The target is a eukaryotic E2 ubiquitin-conjugating enzyme.

Target sequence: MSTPARKRLMRDFKRLQQDPPAGISGAPQDNNIMFWNAVIFGPDDTPWDGGTFKLTLQFMEDYPNKPPTVRFVSRMFHPNIYADGSICLDILQNQWSPIYDVAAILTSIQSLLCDPNPNSPANSEAARMFSENKREYNRRVREIVEQSWTAD

Starting minibinder sequence: EEEEEEEETAAGQFQRFLKIIRRAFRKILGSPSRPLARELARKFERAFDEFKQEDSASGQIDSFVRIMKLLNRWKFRARREKEEREEEEEEEE

A model of the two together, with the target as the first chain:
Amino acid sequence: MSTPARKRLMRDFKRLQQDPPAGISGAPQDNNIMFWNAVIFGPDDTPWDGGTFKLTLQFMEDYPNKPPTVRFVSRMFHPNIYADGSICLDILQNQWSPIYDVAAILTSIQSLLCDPNPNSPANSEAARMFSENKREYNRRVREIVEQSWTAD
Amino acid sequence: EEEEEEEETAAGQFQRFLKIIRRAFRKILGSPSRPLARELARKFERAFDEFKQEDSASGQIDSFVRIMKLLNRWKFRARREKEEREEEEEEEE
């Protein structure tokens, strides 16, 4: 029997396929519409260019009233991304709105890559480097981009 | 009904991924040293064969990501090799 959350996620998936944001893809795992794989590509002309970052999204039956749990599977180095891949982003926490769909979530995360939020530090080394030594920060980001190509 | 919608959406996703892969591959044409290019081309063909056989949306994501990782790795190596040649030419001056 289909639940409201499952029906909403099917609409989100259809919308994502019909009008995909650039550099973003996502789909439910087989036989589990509540658990998704996604990929975010680093934007061109940024230090993230070529980065191929895999994420998972775990939904609960209270979606869209509550946000999913979103984690990077790929190793990341970013002021707002924890070492375990968790993401410090207000729309995934206390600023969630049921209006946000999967495309909006992934687009917001992609935007976060190039526009870190100083008010939500999750990685103090990355946050400090971003503000105090941008050249070294960009070098570390390039290392992460290269790692994204070799991790399975 | 939900399975039928997933199948229709997966077919659209397949075509979209195919387009992205083709575009990325064309940007790599004229790639670097012969040994690296051959090994990468073999890996690409195997990954692409797996992609063509994927019926599910999730399986398509997984195989698409594997292909794009290979293509991005190839793109980066070609860029580094070009930069190394340009540096060697400058030093000979």
């Amino acid at each position: 029997m289909s639940t409201p959350a499952r029906k909403r996620l099917m609409r989100d998936f259809k919308r994502l396929q019909q009008d995909p944001p650039a550099g973003i893809s996502g789909a439910p795992q087989d036989n589990n519409i509540m658990f998704w794989n996604a990929v975010i590509f680093g934007p061109d002309d940024t230090p993230w260019d070529g980065g191929t970052f895999k994420l998972t999204l775990q939904f609960m039956e209270d979606y869209p009233n509550k946000p999913p749990t979103v984690r990077f599977v790929s190793r990341m180095f970013h002021p707002n991304i924890y070492a375990d891949g968790s993401i410090c982003l207000d729309i995934l926490q206390n600023q969630w709105s049921p209006i946000y769909d999967v495309a909006a979530i992934l687009t917001s995360i992609q935007s976060l890559l190039c526009d870190p939020n100083p008010n939500s530090p999750a990685n103090s080394e990355a946050a400090r480097m971003f503000s105090e030594n941008k050249r070294e920060y960009n070098r570390r980001v390039r290392e992460i981009v290269e790692q994204s190509w070799t991790a399975d | 009904e939900e399975e039928e919608e997933e199948e229709e959406t997966a077919a659209g996703q397949f075509q979209r991924f195919l387009k992205i892969i083709r575009r990325a591959f064309r940007k790599i044409l004229g790639s670097p040293s012969r040994p690296l290019a051959r090994e990468l081309a073999r890996k690409f063909e195997r990954a692409f064969d797996e992609f063509k056989q994927e019926d599910s949306a999730s399986g398509q994501i997984d195989s698409f990501v594997r292909i794009m990782k290979l293509l991005n790795r190839w793109k980066f190596r070609a860029r580094r090799e070009k930069e190394e040649r340009e540096e060697e030419e400058e030093e000979e001056e």

All structures and outcomes here are computed predictions, untested by experiment.

Trial 1 mutates the binder's serine 56 and valine 65 to alanine. The variant is predicted to be less able to bind, so the starting design remains the reference, the best so far. Ser56 hydrogen-bonds to target Asp30 from a loop, and Val65 in helix 3 rests on target Val39. Alanine would trim both contacts, but the variant cannot be placed reliably.

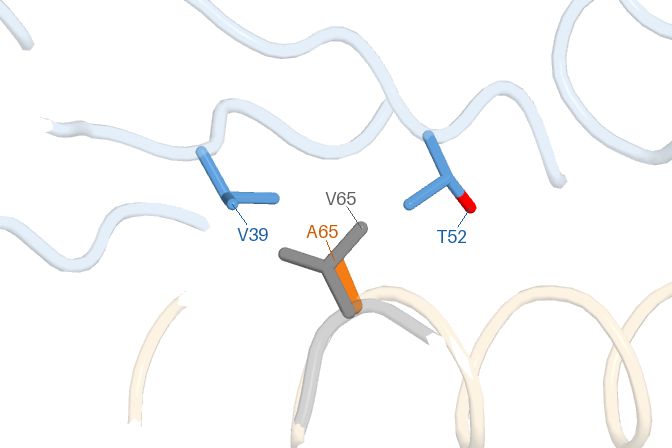
Valine 65 to alanine, with the old side chain gray, the new one orange, and target Val39 and Thr52 blue. These views use one predicted model apiece and draw its polar contacts as dashes; the text goes by what most predictions agree on, which may be fewer bonds.

Trial 2 changes glycine 59 to serine and phenylalanine 64 to histidine in helix 3. The predicted verdict is far worse, and both are dropped. Gly59 has no consistent partner, whereas Phe64 lies against target Phe41. The variant's position is uncertain; a polar ring may suit that aromatic contact poorly, though the serine could also contribute.

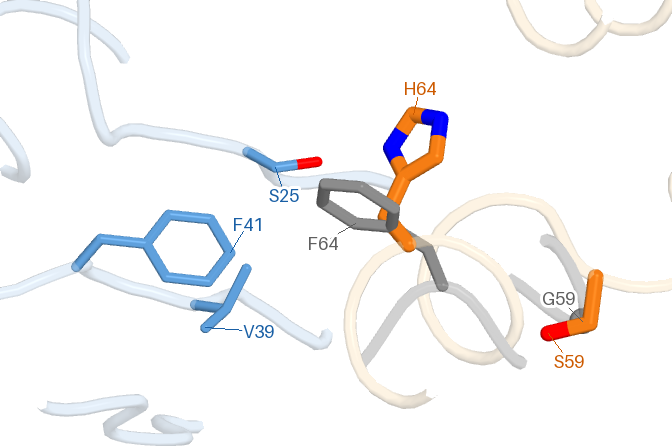
Phenylalanine 64 to histidine and glycine 59 to serine, with target Ser25, Val39 and Phe41.

Trial 3 installs threonine 9 to leucine in helix 1 and asparagine 72 to glutamine in helix 3. The result is expected to prove a superior binder and becomes the reference. Leu9 keeps target Phe13 and Gln17 and adds Lys14. Gln72 still touches target Gly50 and Trp149 but gives up hydrogen bonds to Gly50 and Thr52. Added nonpolar contact may outweigh that loss, although neither mutation is tested alone.

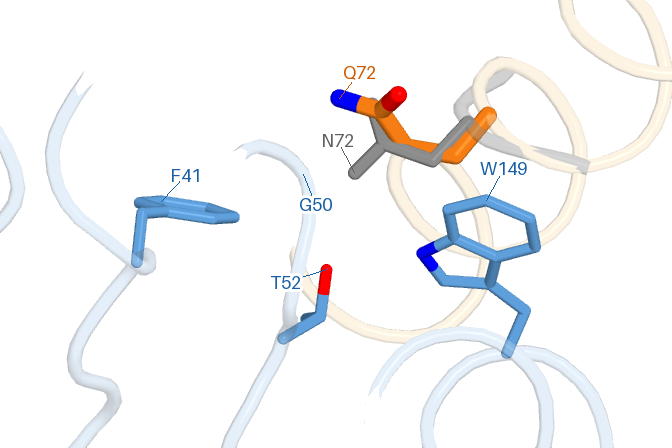
Asparagine 72 to glutamine, with target Gly50, Thr52 and Trp149.

Trial 4 changes glutamine 13 to methionine in helix 1. Think of it as a predicted upgrade to binding, and it is kept. Glutamine hydrogen-bonds to target Gln17; methionine instead nestles among target Phe13, Gln17 and Ala27. A flexible hydrophobic chain apparently suits this patch, even though binder Ala57 loses target Phe13 and binder Ser58 loses its hydrogen bond to target Asn37.

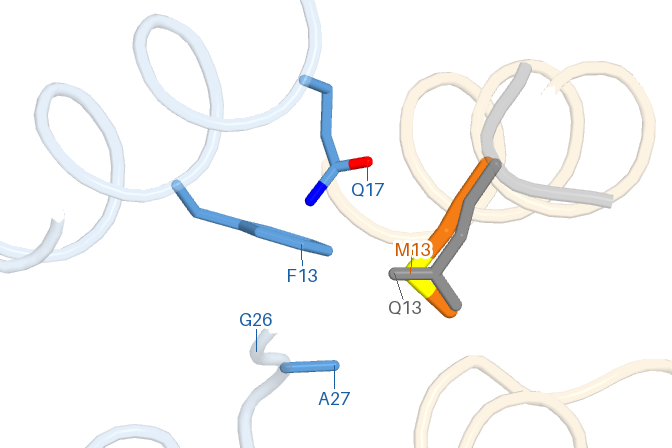
Glutamine 13 to methionine, with target Phe13, Gln17 and Ala27.

Trial 5 pairs leucine 9 to isoleucine with arginine 16 to leucine in helix 1. Modelled engagement with the target fades, and the reference stands. Ile9 adds target Met10, while Leu16 keeps target Pro20 but loses arginine's hydrogen bond and packing with Gln17. That loss, or isoleucine's weaker preference for helices, could be responsible.

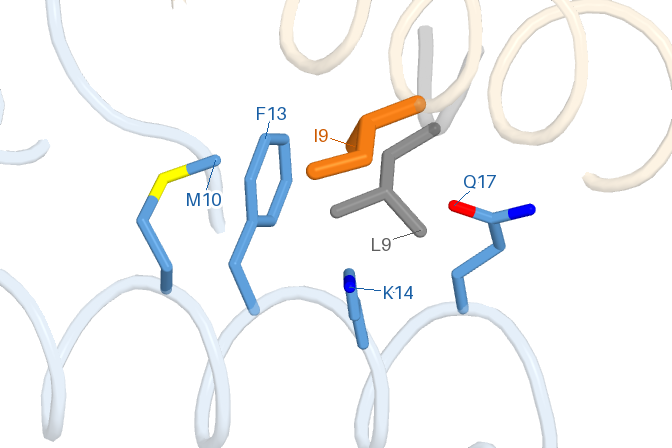
Leucine 9 to isoleucine, with target Met10, Phe13 and Lys14.

Trial 6 changes valine 65 to isoleucine and arginine 73 to lysine in helix 3. The variant is predicted to be better able to bind, and both carry forward. Position 65 still meets target Val39 and Lys54, and position 73 target Trp149. Binder Ala57 regains target Phe13 and binder Ser58 reaches target Asp30, suggesting a subtly better seating.

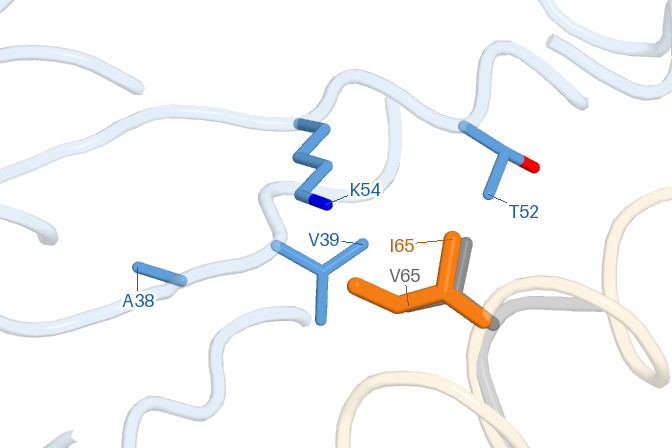
Valine 65 to isoleucine, with target Val39 and Lys54.

Trial 7 combines leucine 9 to methionine with methionine 68 to isoleucine. The computed call is far worse, and neither is kept. Met9 adds target Met10, and position 68 in helix 3 stays against target Phe41. These contacts do not explain the decline.

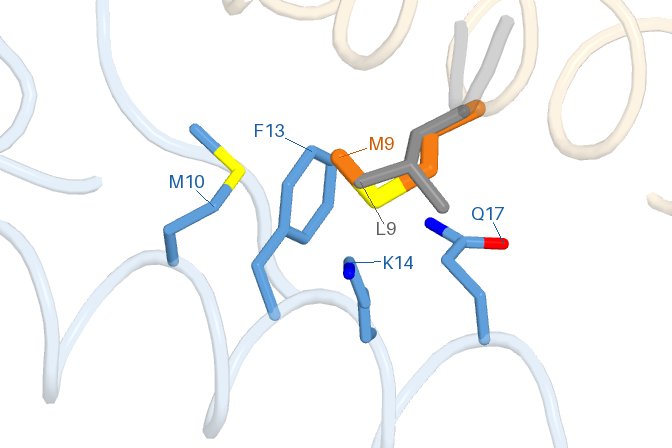
Leucine 9 to methionine, with target Met10, Phe13 and Lys14.

Trial 8 installs glutamine 72 to proline. This is expected to prove a greatly inferior binder and is discarded. Pro72 retains target Trp149 but loses Gly50. Proline lacks the backbone amide hydrogen that a helix relies on, so it probably distorts helix 3.

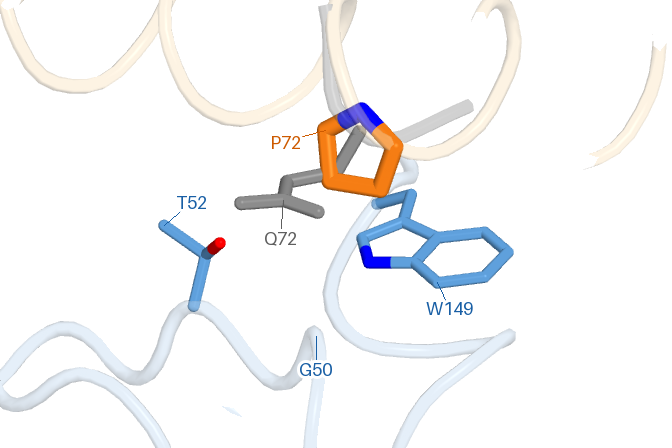
Glutamine 72 to proline, with target Gly50, Thr52 and Trp149.

Trial 9 changes glutamate 5 to tyrosine in helix 1 and isoleucine 61 to lysine in helix 3. The pair amounts to a severe predicted downgrade and is rejected. In the reference, Glu5 touches target Met10, and Ile61 covers target Ser25, Gly26, Ala27 and Asn37. No dependable binding arrangement emerges for the variant; burying a charge against those strands is one plausible cause.

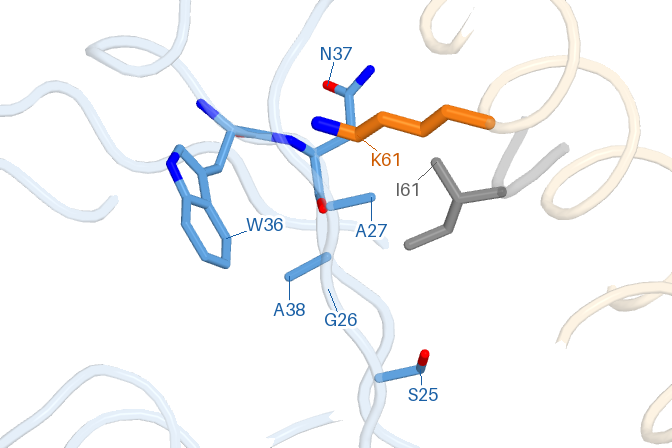
Isoleucine 61 to lysine, overlaid on the earlier design's pose, with target Ser25, Gly26, Ala27 and Asn37.

Trial 10 changes glutamate 6 to leucine and arginine 23 to serine in helix 1. Predicted engagement intensifies, making this the reference. Leu6 keeps target Met10 and adds Phe13, while position 23 has no lasting contact before or after. Extra hydrophobic cover is a likely reason, but it is not isolated, and polar contacts also shift, with binder Asp62 losing its salt bridge to target Lys54.

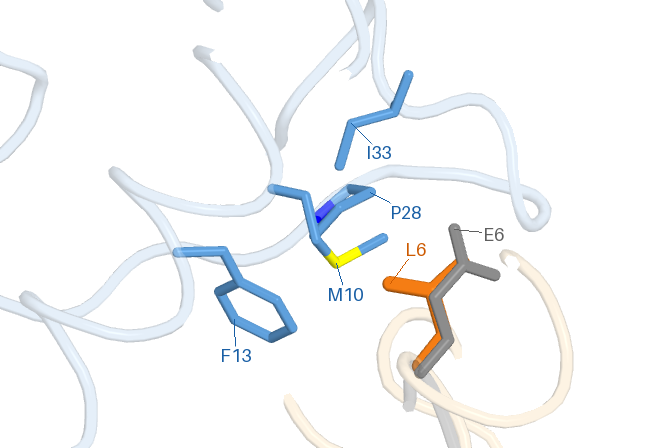
Glutamate 6 to leucine, with target Met10 and Phe13.

Trial 11 changes phenylalanine 17 to histidine in helix 1 and phenylalanine 76 to tyrosine in helix 3. The variant is predicted to be about as able to bind, so the reference stays. His17 replaces packing against target Ser25 with a hydrogen bond. Tyr76 keeps target Trp149 but trades Asp49 and Gly50 for a hydrogen bond to Glu146. The new bonds may only repay the cost of shedding water.

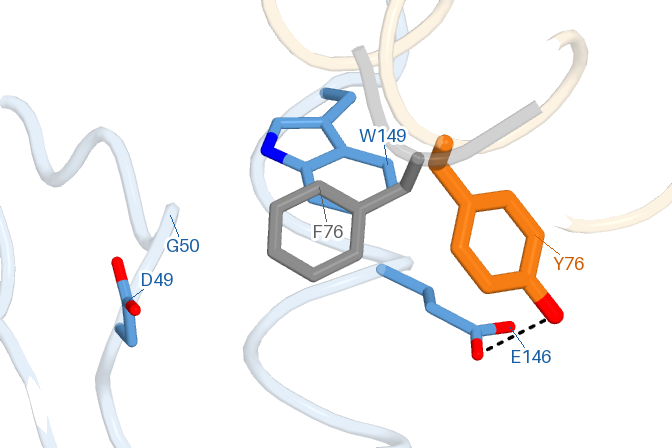
Phenylalanine 76 to tyrosine, with target Asp49, Gly50, Glu146 and Trp149.

Trial 12 pairs methionine 68 to leucine with lysine 69 to tyrosine in helix 3. The predicted verdict is far worse, and both are abandoned. The variant has no trustworthy placement. Tyrosine cannot reproduce Lys69's salt bridge to target Asp152, and branched leucine may fit target Phe41 less well than methionine does.

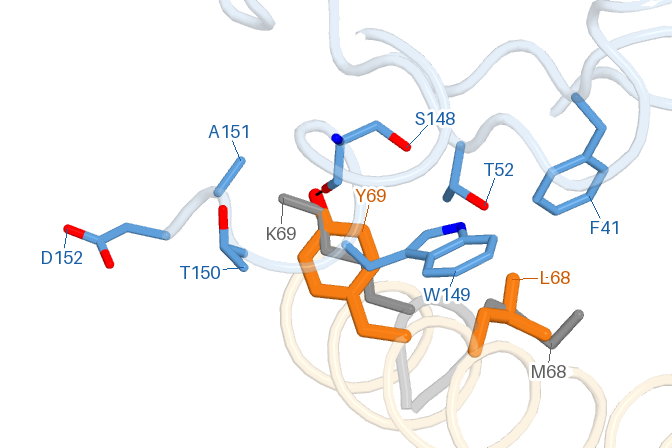
Lysine 69 to tyrosine and methionine 68 to leucine, with target Phe41, Trp149 and Asp152.

Trial 13 installs glutamate 2 to aspartate and glutamate 5 to glutamine early in helix 1. The result is expected to prove a roughly equivalent binder and is not adopted. Asp2 loses the salt bridge to target Arg6 and only grazes Ser2 and Met10, while Gln5 stays on target Met10. This end of the helix seems tolerant.

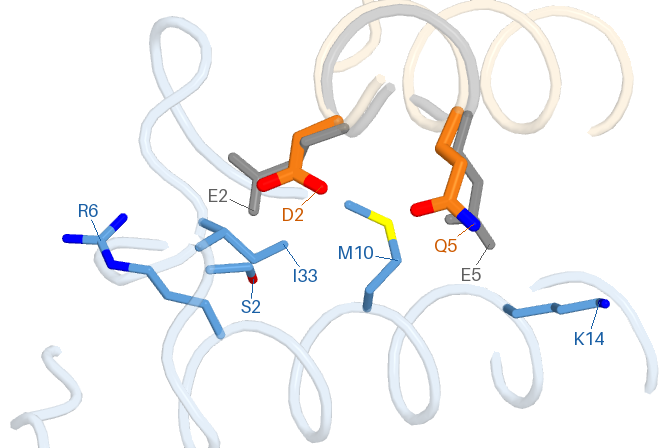
Glutamate 2 to aspartate and glutamate 5 to glutamine, with target Ser2, Arg6 and Met10.

Trial 14 changes isoleucine 61 to asparagine. Consider it a predicted downgrade, so isoleucine stays. Asn61 hydrogen-bonds to target Ser25 and the Asn37 backbone, but binder Met13 loses target Ala27. As with lysine, a polar group appears to be a poor substitute for hydrophobic bulk here.

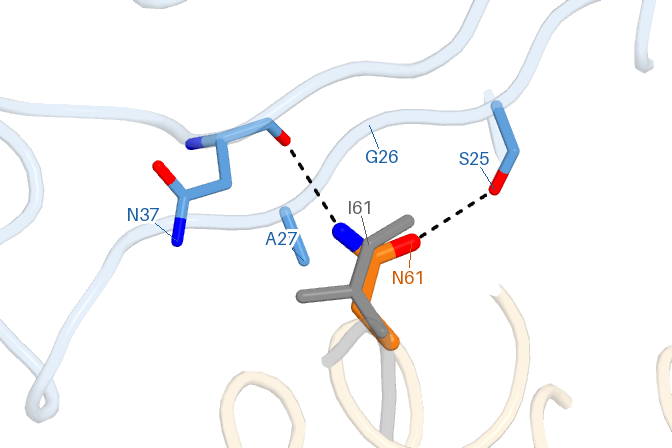
Isoleucine 61 to asparagine, with target Ser25, Gly26, Ala27 and Asn37.

Trial 15 combines glutamate 2 to aspartate with leucine 9 to tyrosine. Modelled engagement remains about steady, and the reference is unchanged. This time Asp2 keeps the salt bridge to target Arg6. Tyr9 holds target Phe13 and Lys14 and adds Gln17, suggesting room for a ring without clear benefit.

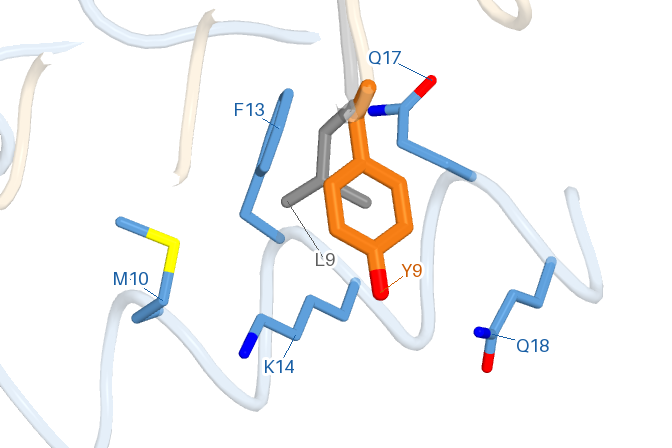
Leucine 9 to tyrosine, with target Phe13, Lys14 and Gln17.

Trial 16 changes serine 58 to alanine and lysine 75 to arginine in helix 3. The variant is predicted to be better able to bind and becomes the reference. Ala58 keeps target Gln29 but loses a hydrogen bond to the Asp30 backbone. Arg75 forms a salt bridge with target Asp49, which lysine only brushes. Arginine's reach and alanine's preference for helices could each help.

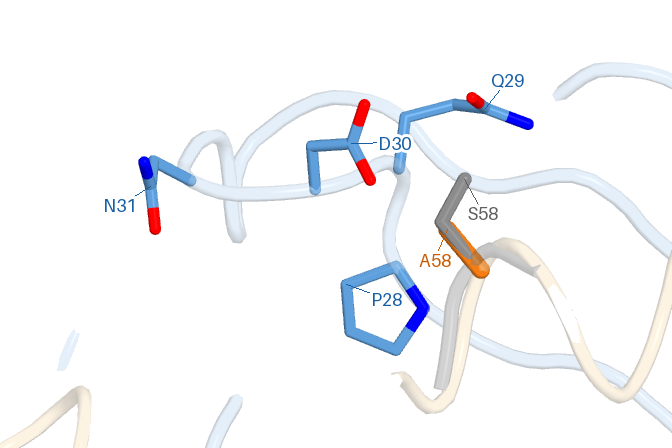
Serine 58 to alanine, with target Gln29 and Asp30.

Trial 17 changes glutamine 72 to arginine. The computed call is worse, so glutamine remains. Arg72 keeps target Gly50 and Trp149, but binder Phe76 shifts from target Asp49 and Gly50 to Glu146. The longer, charged chain may crowd this neighbour one helical turn away.

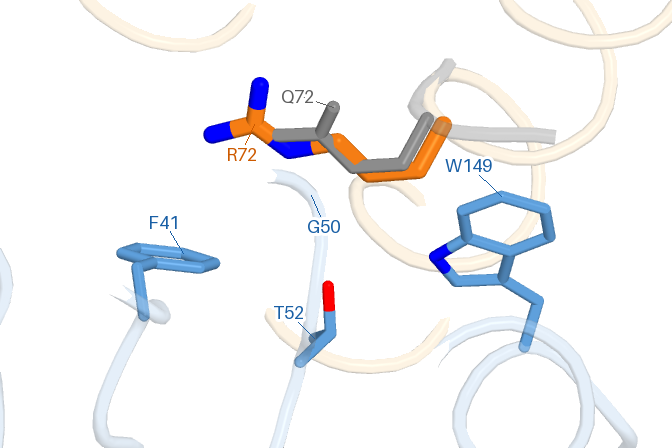
Glutamine 72 to arginine, with target Gly50 and Trp149.

The best design overall comes from trial 16 and is predicted to bind far better than the start, with a confidently modelled interface. Its new residues are Leu6, Leu9, Met13, Ala58, Ile65, Gln72, Lys73, Arg75 and, outside the contact surface, Ser23.

Final sequence: EEEEELEELAAGMFQRFLKIIRSAFRKILGSPSRPLARELARKFERAFDEFKQEDSAAGQIDSFIRIMKLLQKWRFRARREKEEREEEEEEEE

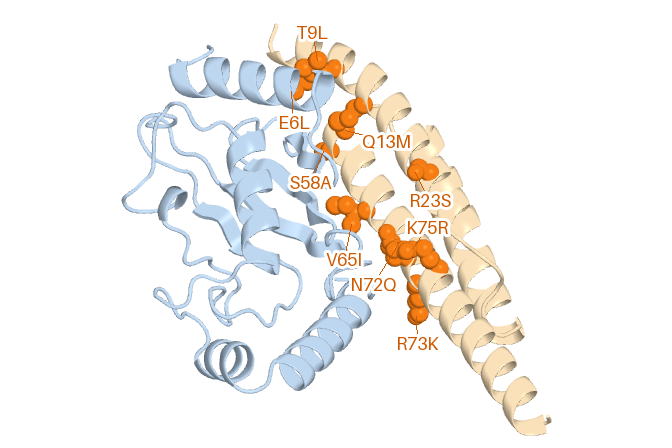
The final complex, with the target pale blue, the binder pale orange, and side chains that differ from the start as orange spheres.

Against this target, the predictions favor hydrophobic side chains at binder positions 6, 9 and 13 around target Phe13, with the clearest evidence for Met13. Along the target's strands they favor nonpolar packing: binder Ile61 over Ser25 to Ala27, binder Ile65 on Val39, and binder Phe64 and Met68 on Phe41. Binder Lys69, Gln72, Lys73 and Phe76 surround target Trp149, and positive charges at 69 and 75 complement target Asp152 and Asp49. Many of these preferences rest on paired mutations and are correspondingly tentative.

The predictions disfavor polar or charged residues at 61 and proline or arginine at 72, and they suggest caution in replacing binder Arg16, Phe64, Met68 or Lys69 or shrinking position 65. In the core of this interface, they favor well-fitted hydrophobic contact over added hydrogen bonds.